Engineer: The target is a dinitrogenase iron-molybdenum cofactor biosynthesis domain-containing protein from Bacillota.

Target sequence: MKIALTLNGNTLESKVSDNYDTYQYLLVVSLPDMSSDIITKSETSSAKTVAQEIINLNCEGIITGKFHSQEAFDILADACVTRYLGVGYTGLEALELMNKRSLPLIRNFEGTNGCSGDHH

Starting minibinder: NPSKERIKLHFKDKSDMEALIAKARLNGLKLKPLGKNSLKIVLEETNEEVLSYVKKLEKEGRVEVEVLKQ

Modelled complex:
């Protein structure tokens, strides 16, 4: 099983990114072996192209934060890539919680226009 | 212990389908989505945990279940 993670650092001890769209590092972990690869961003990377790359790598799931791109969310959902909400955990903690069936799913796109004053 | 019995599932809701897919994958069960944007999947394998969840959804009218031969 391959799981993608968006992280604030280049190891599984790093925190999961708060936002999918502005992640710093993308790791792909093969389970149960815990082997990992860092996926290098290109200069043309976008929320959409990263979603397509995750699909092309045959990832069954992604551990990430909030989506701000409807298109990236839909690309992953349409490909049946399971989205897990990992905010507040390290990559390793989030993987453990996923295996325990304790990591919540990102079921719906909430968007950035949810009436919050956070666009400043 | 996965079962070789194949079942076809037709969900009423994409969120329910995605939750089932996630649960099946965590159990190491093989599955096939039946088309882009479809609410149908085939579980190629089953186990007690996933079947119990499917039966719960079926009783609630949230999924239609068809047992496939072979």
């Amino acid at each position: 099983m391959k799981i993608a993670l968006t992280l604030n650092g280049n190891t599984l001890e790093s925190k999961v990114s708060d936002n999918y769209d502005t992640y710093q590092y993308l790791l792909v972990v093969s389970l149960p072996d815990m082997s990992s690869d860092i996926i290098t961003k290109s200069e043309t990377s976008s929320a959409k192209t990263v979603a397509q790359e995750i699909i092309n790598l045959n990832c069954e799931g992604i551990i990430t934060g909030k989506f701000h791109s409807q298109e990236a969310f839909d690309i992953l959902a349409d490909a049946c890539v399971t989205r897990y909400l990992g905010v507040g955990y390290t990559g390793l903690e989030a993987l453990e919680l996923m295996n325990k069936r304790s990591l919540p799913l990102i079921r719906n796109f909430e968007g950035t226009n949810g009436c919050s004053g956070d666009h400043h | 212990n996965p079962s070789k019995e194949r079942i076809k599932l037709h969900f009423k809701d994409k969120s329910d389908m995605e939750a089932l897919i996630a649960k099946a994958r965590l159990n190491g069960l093989k599955l096939k989505p039946l088309g882009k944007n479809s609410l149908k999947i085939v579980l190629e394998e089953t186990n007690e945990e996933v079947l119990s969840y499917v039966k719960k959804l079926e009783k609630e009218g949230r999924v239609e279940v068809e047992v496939l031969k072979q």

Analyst: All structures and outcomes here are computed predictions, with no experiment to confirm them.

Engineer: What does Asn37→Gly do in a loop of the binder?

Analyst: The modelled interface improves, and this candidate becomes the reference for further edits. Asn37 only grazes target Asp78, and glycine has no steady contact. Binder Lys36, however, gains a salt bridge to Asp78, while binder Lys14 stops resting against target Ala77. A more flexible loop may help Lys36 reach its partner.

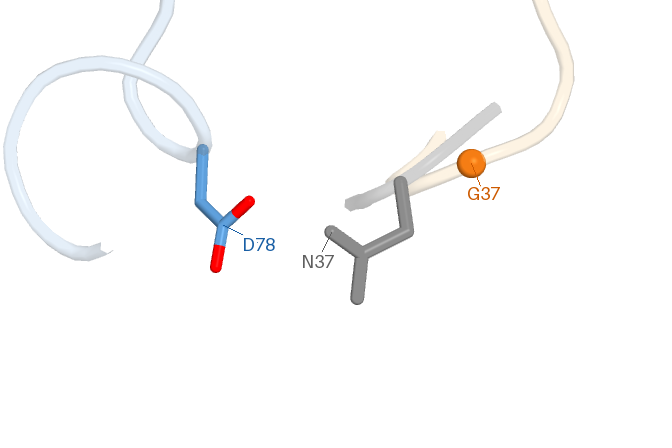
Asn37→Gly near target Asp78, with the old side chain gray, the new residue orange and the target blue. Here and below, any dashes link polar atoms that lie close in one sampled model; a bond that most other predictions lack is treated as absent in the text.

Engineer: What about Lys14→Phe, Arg25→His and Asn27→Gln in the binder's first helix, with Glu49→Phe in its second?

Analyst: Binding is expected to be much weaker, so the reference stays. In the reference, Lys14 pairs with target Asp78, Arg25 hydrogen-bonds to the backbone of target Glu60 and Cys80, and Asn27 and Glu49 engage target Arg101. The candidate cannot be placed reliably. Removing so many polar links could explain that, but no single edit can be blamed.

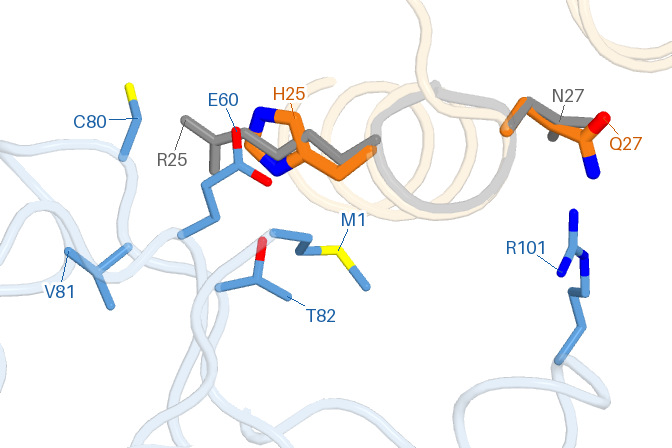
Arg25→His and Asn27→Gln, overlaid on the reference pose near target Glu60, Cys80 and Arg101.

Engineer: And Lys14→Arg, Ala19→Thr, Leu26→Val and Glu49→Asn, in the same helices?

Analyst: The modelled interface deteriorates sharply, and none is kept. The edits alter the partners of target Asp78 and Arg101, shorten the leucine lying against target Met98, and enlarge an alanine beside target Leu105. With no dependable pose, their shares are unclear.

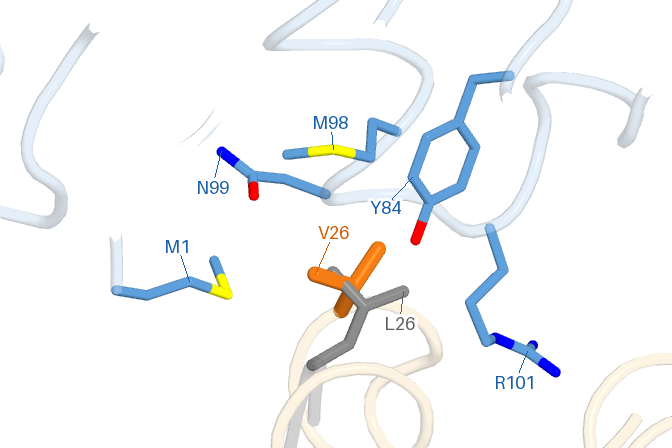
Leu26→Val near target Tyr84, Met98 and Arg101.

Engineer: How does Glu18→Asp fare alone, in the first helix?

Analyst: It is expected to be a far weaker binder. Glu18 forms a salt bridge with Arg83 on a target strand. Aspartate keeps the charge but is one carbon shorter, so reach may be the problem in this setting, though the pose is too uncertain to tell.

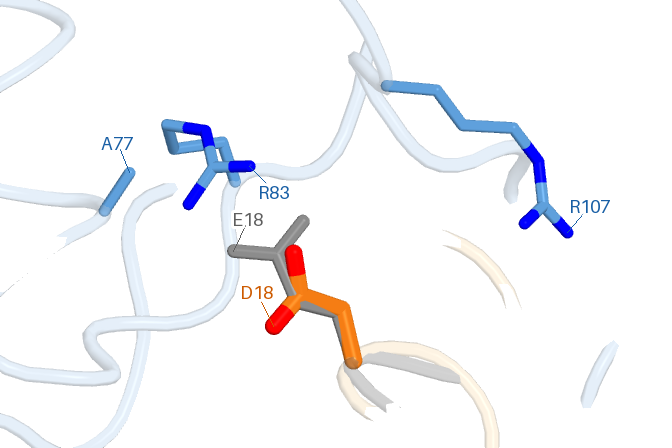
Glu18→Asp, overlaid on the reference pose near target Arg83.

Engineer: And Glu18→Tyr?

Analyst: Again the modelled interface deteriorates greatly, leaving no trustworthy pose. Tyrosine removes the charge that pairs with target Arg83, and its ring may also crowd the site. The reference keeps Glu18.

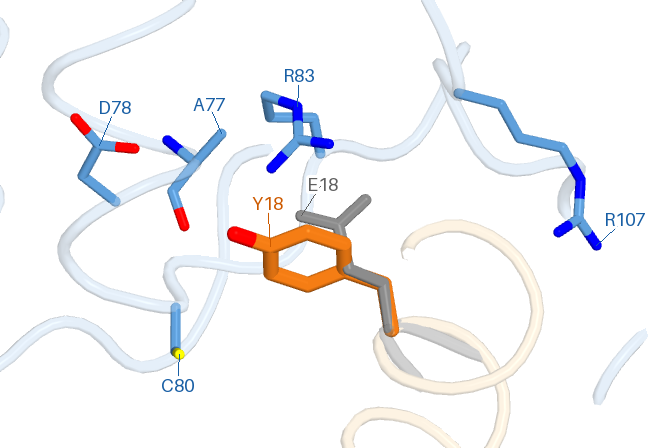
Glu18→Tyr, overlaid on the reference pose near target Ala77, Arg83 and Arg107.

Engineer: What happens with Lys14→Arg and Glu18→Asp together?

Analyst: This candidate is expected to be a stronger binder and becomes the reference. Where lysine paired only with target Asp78, Arg14 bridges to both Asp74 and Asp78 and leans on Ala77. Asp18 retains the bridge to target Arg83. Binder Ser15 gains packing against target Arg107, while binder Lys36 loses its bridge. Since Asp18 fares badly alone, arginine's broad charged tip probably steadies a pose that the shorter acid can use.

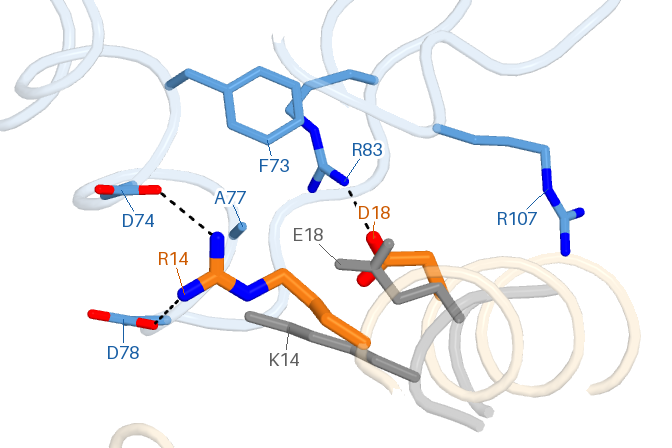
Lys14→Arg and Glu18→Asp with target Asp74, Ala77, Asp78 and Arg83.

Engineer: What does Asn27→Asp do, farther along that helix?

Analyst: The modelled interface improves, and the edit is carried forward. In the current reference, Asn27 only brushes target Arg101. Aspartate is similar in size but negatively charged, and forms a salt bridge with it. Binder Arg25 also gains a bridge to target Glu60, and the backbones of binder Gly37 and target Asp78 now share a hydrogen bond.

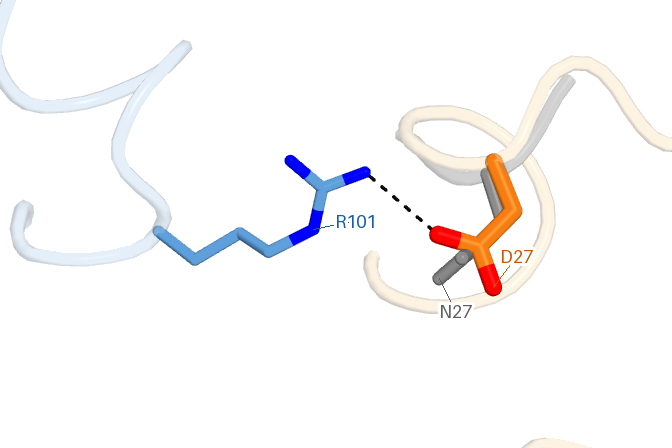
Asn27→Asp beside target Arg101.

Engineer: How about Arg14→His, Met17→Arg, Ala19→Val and Leu20→Val, all in the first helix?

Analyst: Stronger binding is expected, and all four enter the reference. His14 gives up arginine's contacts with target Ala77 and Asp78 for a hydrogen bond to the backbone of target Arg107. Met17 hardly reached target Cys80, whereas Arg17 lies against it and bonds to the backbone of Ala77. Val19 turns alanine's glancing contact with target Leu105 and Arg107 into packing, while position 20 has no steady contact either way.

Binder Asp16 also gains a salt bridge to Arg107, although binder Arg62 brings a like charge close by. The broader hold around Arg107 may explain the gain, but no edit is isolated.

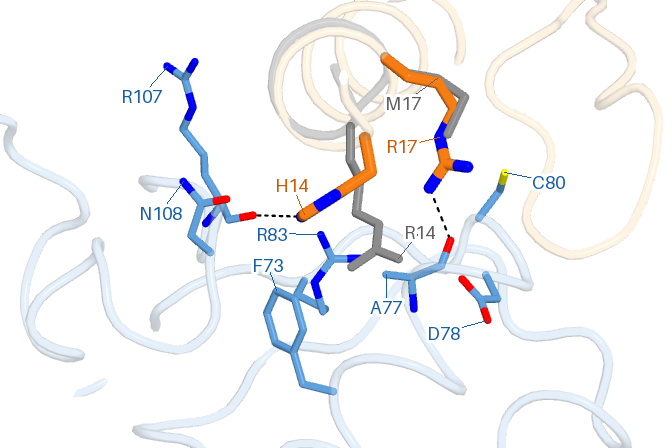
Arg14→His and Met17→Arg with target Ala77, Asp78, Cys80 and Arg107.

Engineer: What comes of His14→Glu with Leu26→Gln?

Analyst: The modelled interface deteriorates severely, so neither is kept. Glu14 loses the bond to target Arg107 and sits near target Asp78, which probably repels it. Gln26 still touches target Arg101, but lacks leucine's backbone bond to it and its packing against target Met98. Either edit could be responsible.

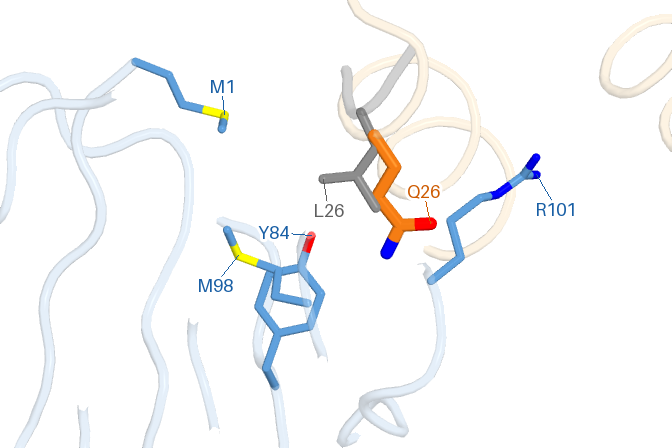
Leu26→Gln near target Met98 and Arg101.

Engineer: And Leu26→Asp by itself?

Analyst: That is expected to be a much weaker binder, with no reliable placement. Leucine nestles against target Met98 and Arg101. An acid might seem to suit the arginine, but this spot appears to need a nonpolar surface, and burying a charge is costly.

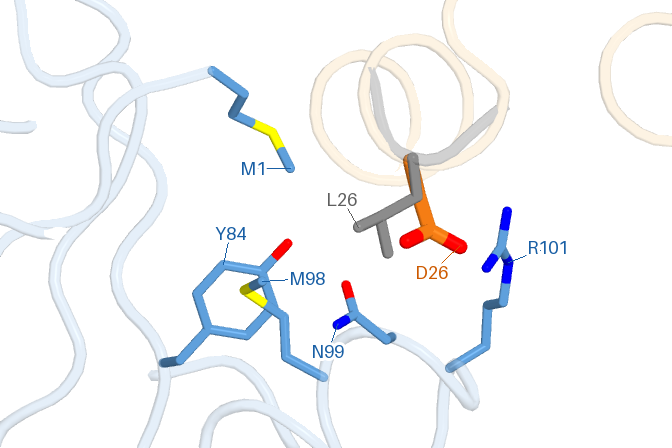
Leu26→Asp, overlaid on the reference pose near target Tyr84, Met98 and Arg101.

Engineer: What about Leu26→Ala, with Leu43→Ile in the binder's third strand?

Analyst: The modelled interface is far poorer than the reference's. Ala26 keeps the backbone bond and packing with target Arg101 but no longer reaches Met98. Position 43 has no steady target contact before or after. The smaller residue at 26 is the likelier cause, though an effect of Ile43 on the fold is possible.

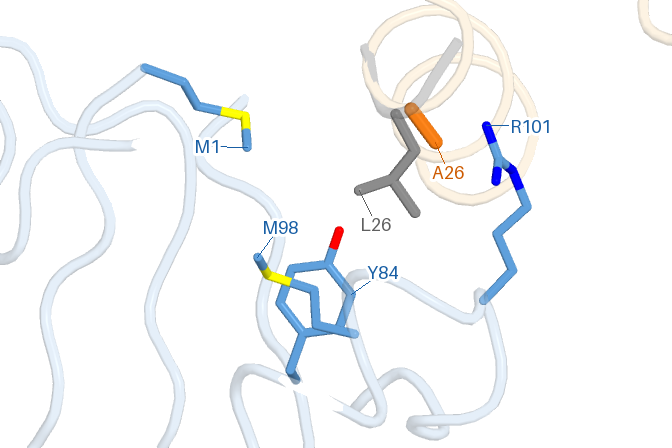
Leu26→Ala near target Met98 and Arg101.

Engineer: How do Ser15→Gln, Ile21→Tyr and Ala22→Phe in the first helix fare with Gly37→Met in the loop?

Analyst: Predicted binding is much weaker, and the reference stands. Ser15 hydrogen-bonds to target Arg107, Ile21 rests on target Cys80, Ala22 on target Leu105, and Gly37 bonds to target Asp78. Every replacement is larger, so crowding is plausible, but there is no credible pose to show where.

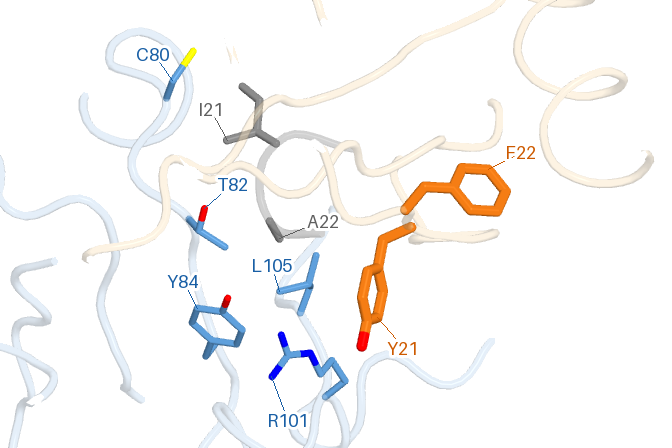
Ile21→Tyr and Ala22→Phe, overlaid on the reference pose near target Cys80, Thr82 and Leu105.

Engineer: And Val19→Trp with Arg25→Ile?

Analyst: The modelled interface deteriorates heavily, and the binder's position becomes uncertain. Tryptophan may be too large for valine's place against target Leu105 and Arg107. Isoleucine cannot reproduce arginine's hydrogen bonds to target Thr82 and the backbone of Glu60 and Cys80. The two effects cannot be separated, and both edits are dropped.

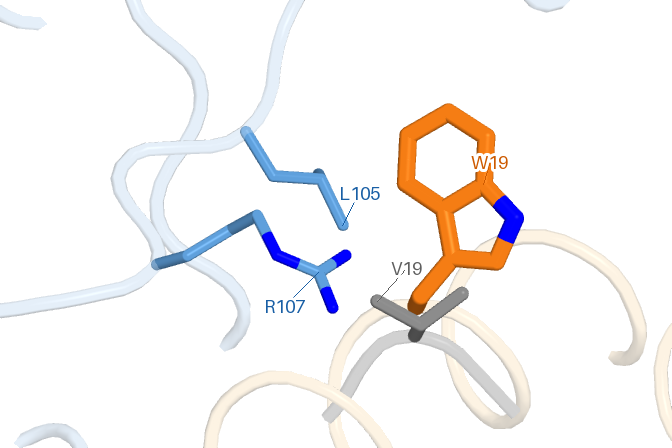
Val19→Trp beside target Leu105 and Arg107.

Engineer: What does Asp18→Gln do?

Analyst: It is expected to be a far weaker binder, and no pose is convincing. Glutamine can form hydrogen bonds but cannot replace the salt bridge to target Arg83. Together with the tyrosine candidate, this suggests that position 18 needs a negative charge.

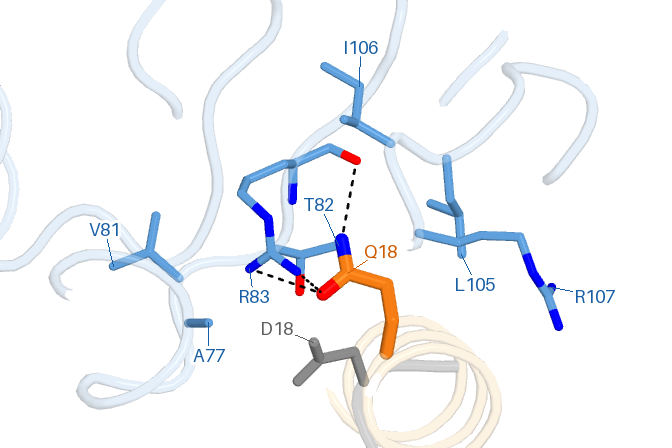
Asp18→Gln near target Ala77, Arg83 and Arg107.

Engineer: How about Arg62→Ile, in a binder loop?

Analyst: The modelled interface deteriorates, though less drastically, so Arg62 stays. Isoleucine removes the like charge near target Arg107 and makes no steady contact, which does not explain the decline. Binder Arg25 loses its hydrogen bond to target Thr82, so the effect may be indirect.

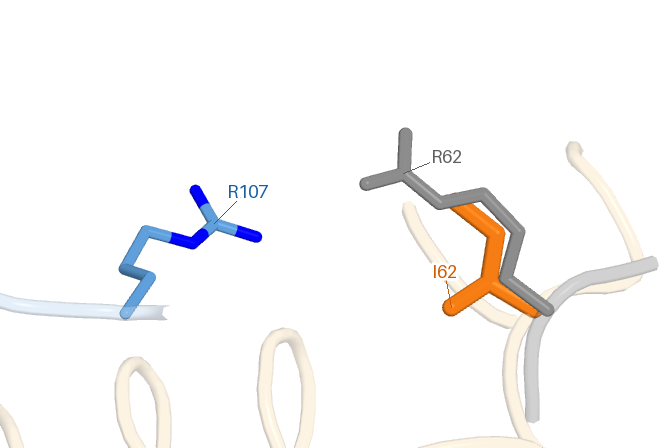
Arg62→Ile near target Arg107.

Engineer: And Leu26→Gln alone?

Analyst: Much weaker binding is expected. Gln26 keeps both the backbone bond and the packing with target Arg101, yet loses Met98. This edit is therefore damaging even without Glu14, probably because a polar amide cannot stand in for leucine against methionine.

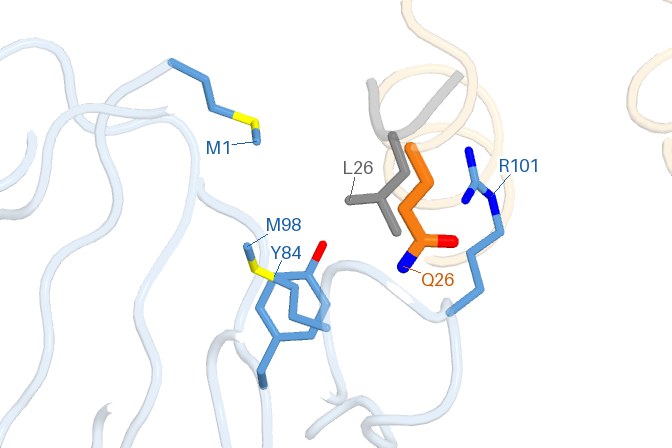
Leu26→Gln with target Met1, Tyr84, Met98 and Arg101.

Engineer: Which candidate ranks highest overall?

Analyst: The one carrying Lys14→His, Met17→Arg, Glu18→Asp, Ala19→Val, Leu20→Val, Asn27→Asp and Asn37→Gly. It is expected to be a far stronger binder than the start, and its interface is predicted with confidence.

Its sequence: NPSKERIKLHFKDHSDRDVVIAKARLDGLKLKPLGKGSLKIVLEETNEEVLSYVKKLEKEGRVEVEVLKQ

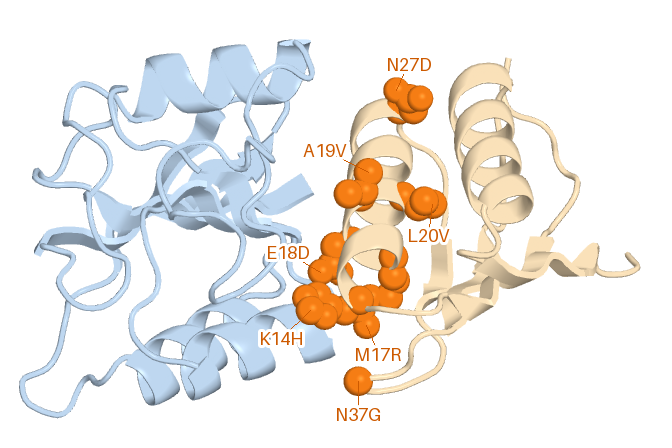
The final complex, with the target pale blue, the binder pale orange and side chains that differ from the start as orange spheres.

Engineer: What does this target want from a binder?

Analyst: The predictions favor an interface carried by the first helix, with nonpolar packing flanked by matched charges. The clearest preferences are leucine at 26, against target Met98, and an acid at 18, facing target Arg83, with the suitable length depending on its neighbors. Aspartate at 27, pairing with target Arg101, and glycine at 37 in the loop each help as single edits.

Evidence for the rest comes from grouped edits. It favors arginines at 17 and 25 that hydrogen-bond to the target's backbone, modest nonpolar side chains at 19, 21 and 22 against target Leu105 and Cys80, and polar partners for target Arg107 at 14 to 16.

The predictions argue against polar replacements at 26 and neutral ones at 18. Less certainly, they disfavor shrinking 26, placing an acid at 14 near target Asp78, and adding bulky rings along the packed face. They also favor judging edits in context: Asp18 is costly beside Lys14, yet belongs to an improved modelled interface beside Arg14.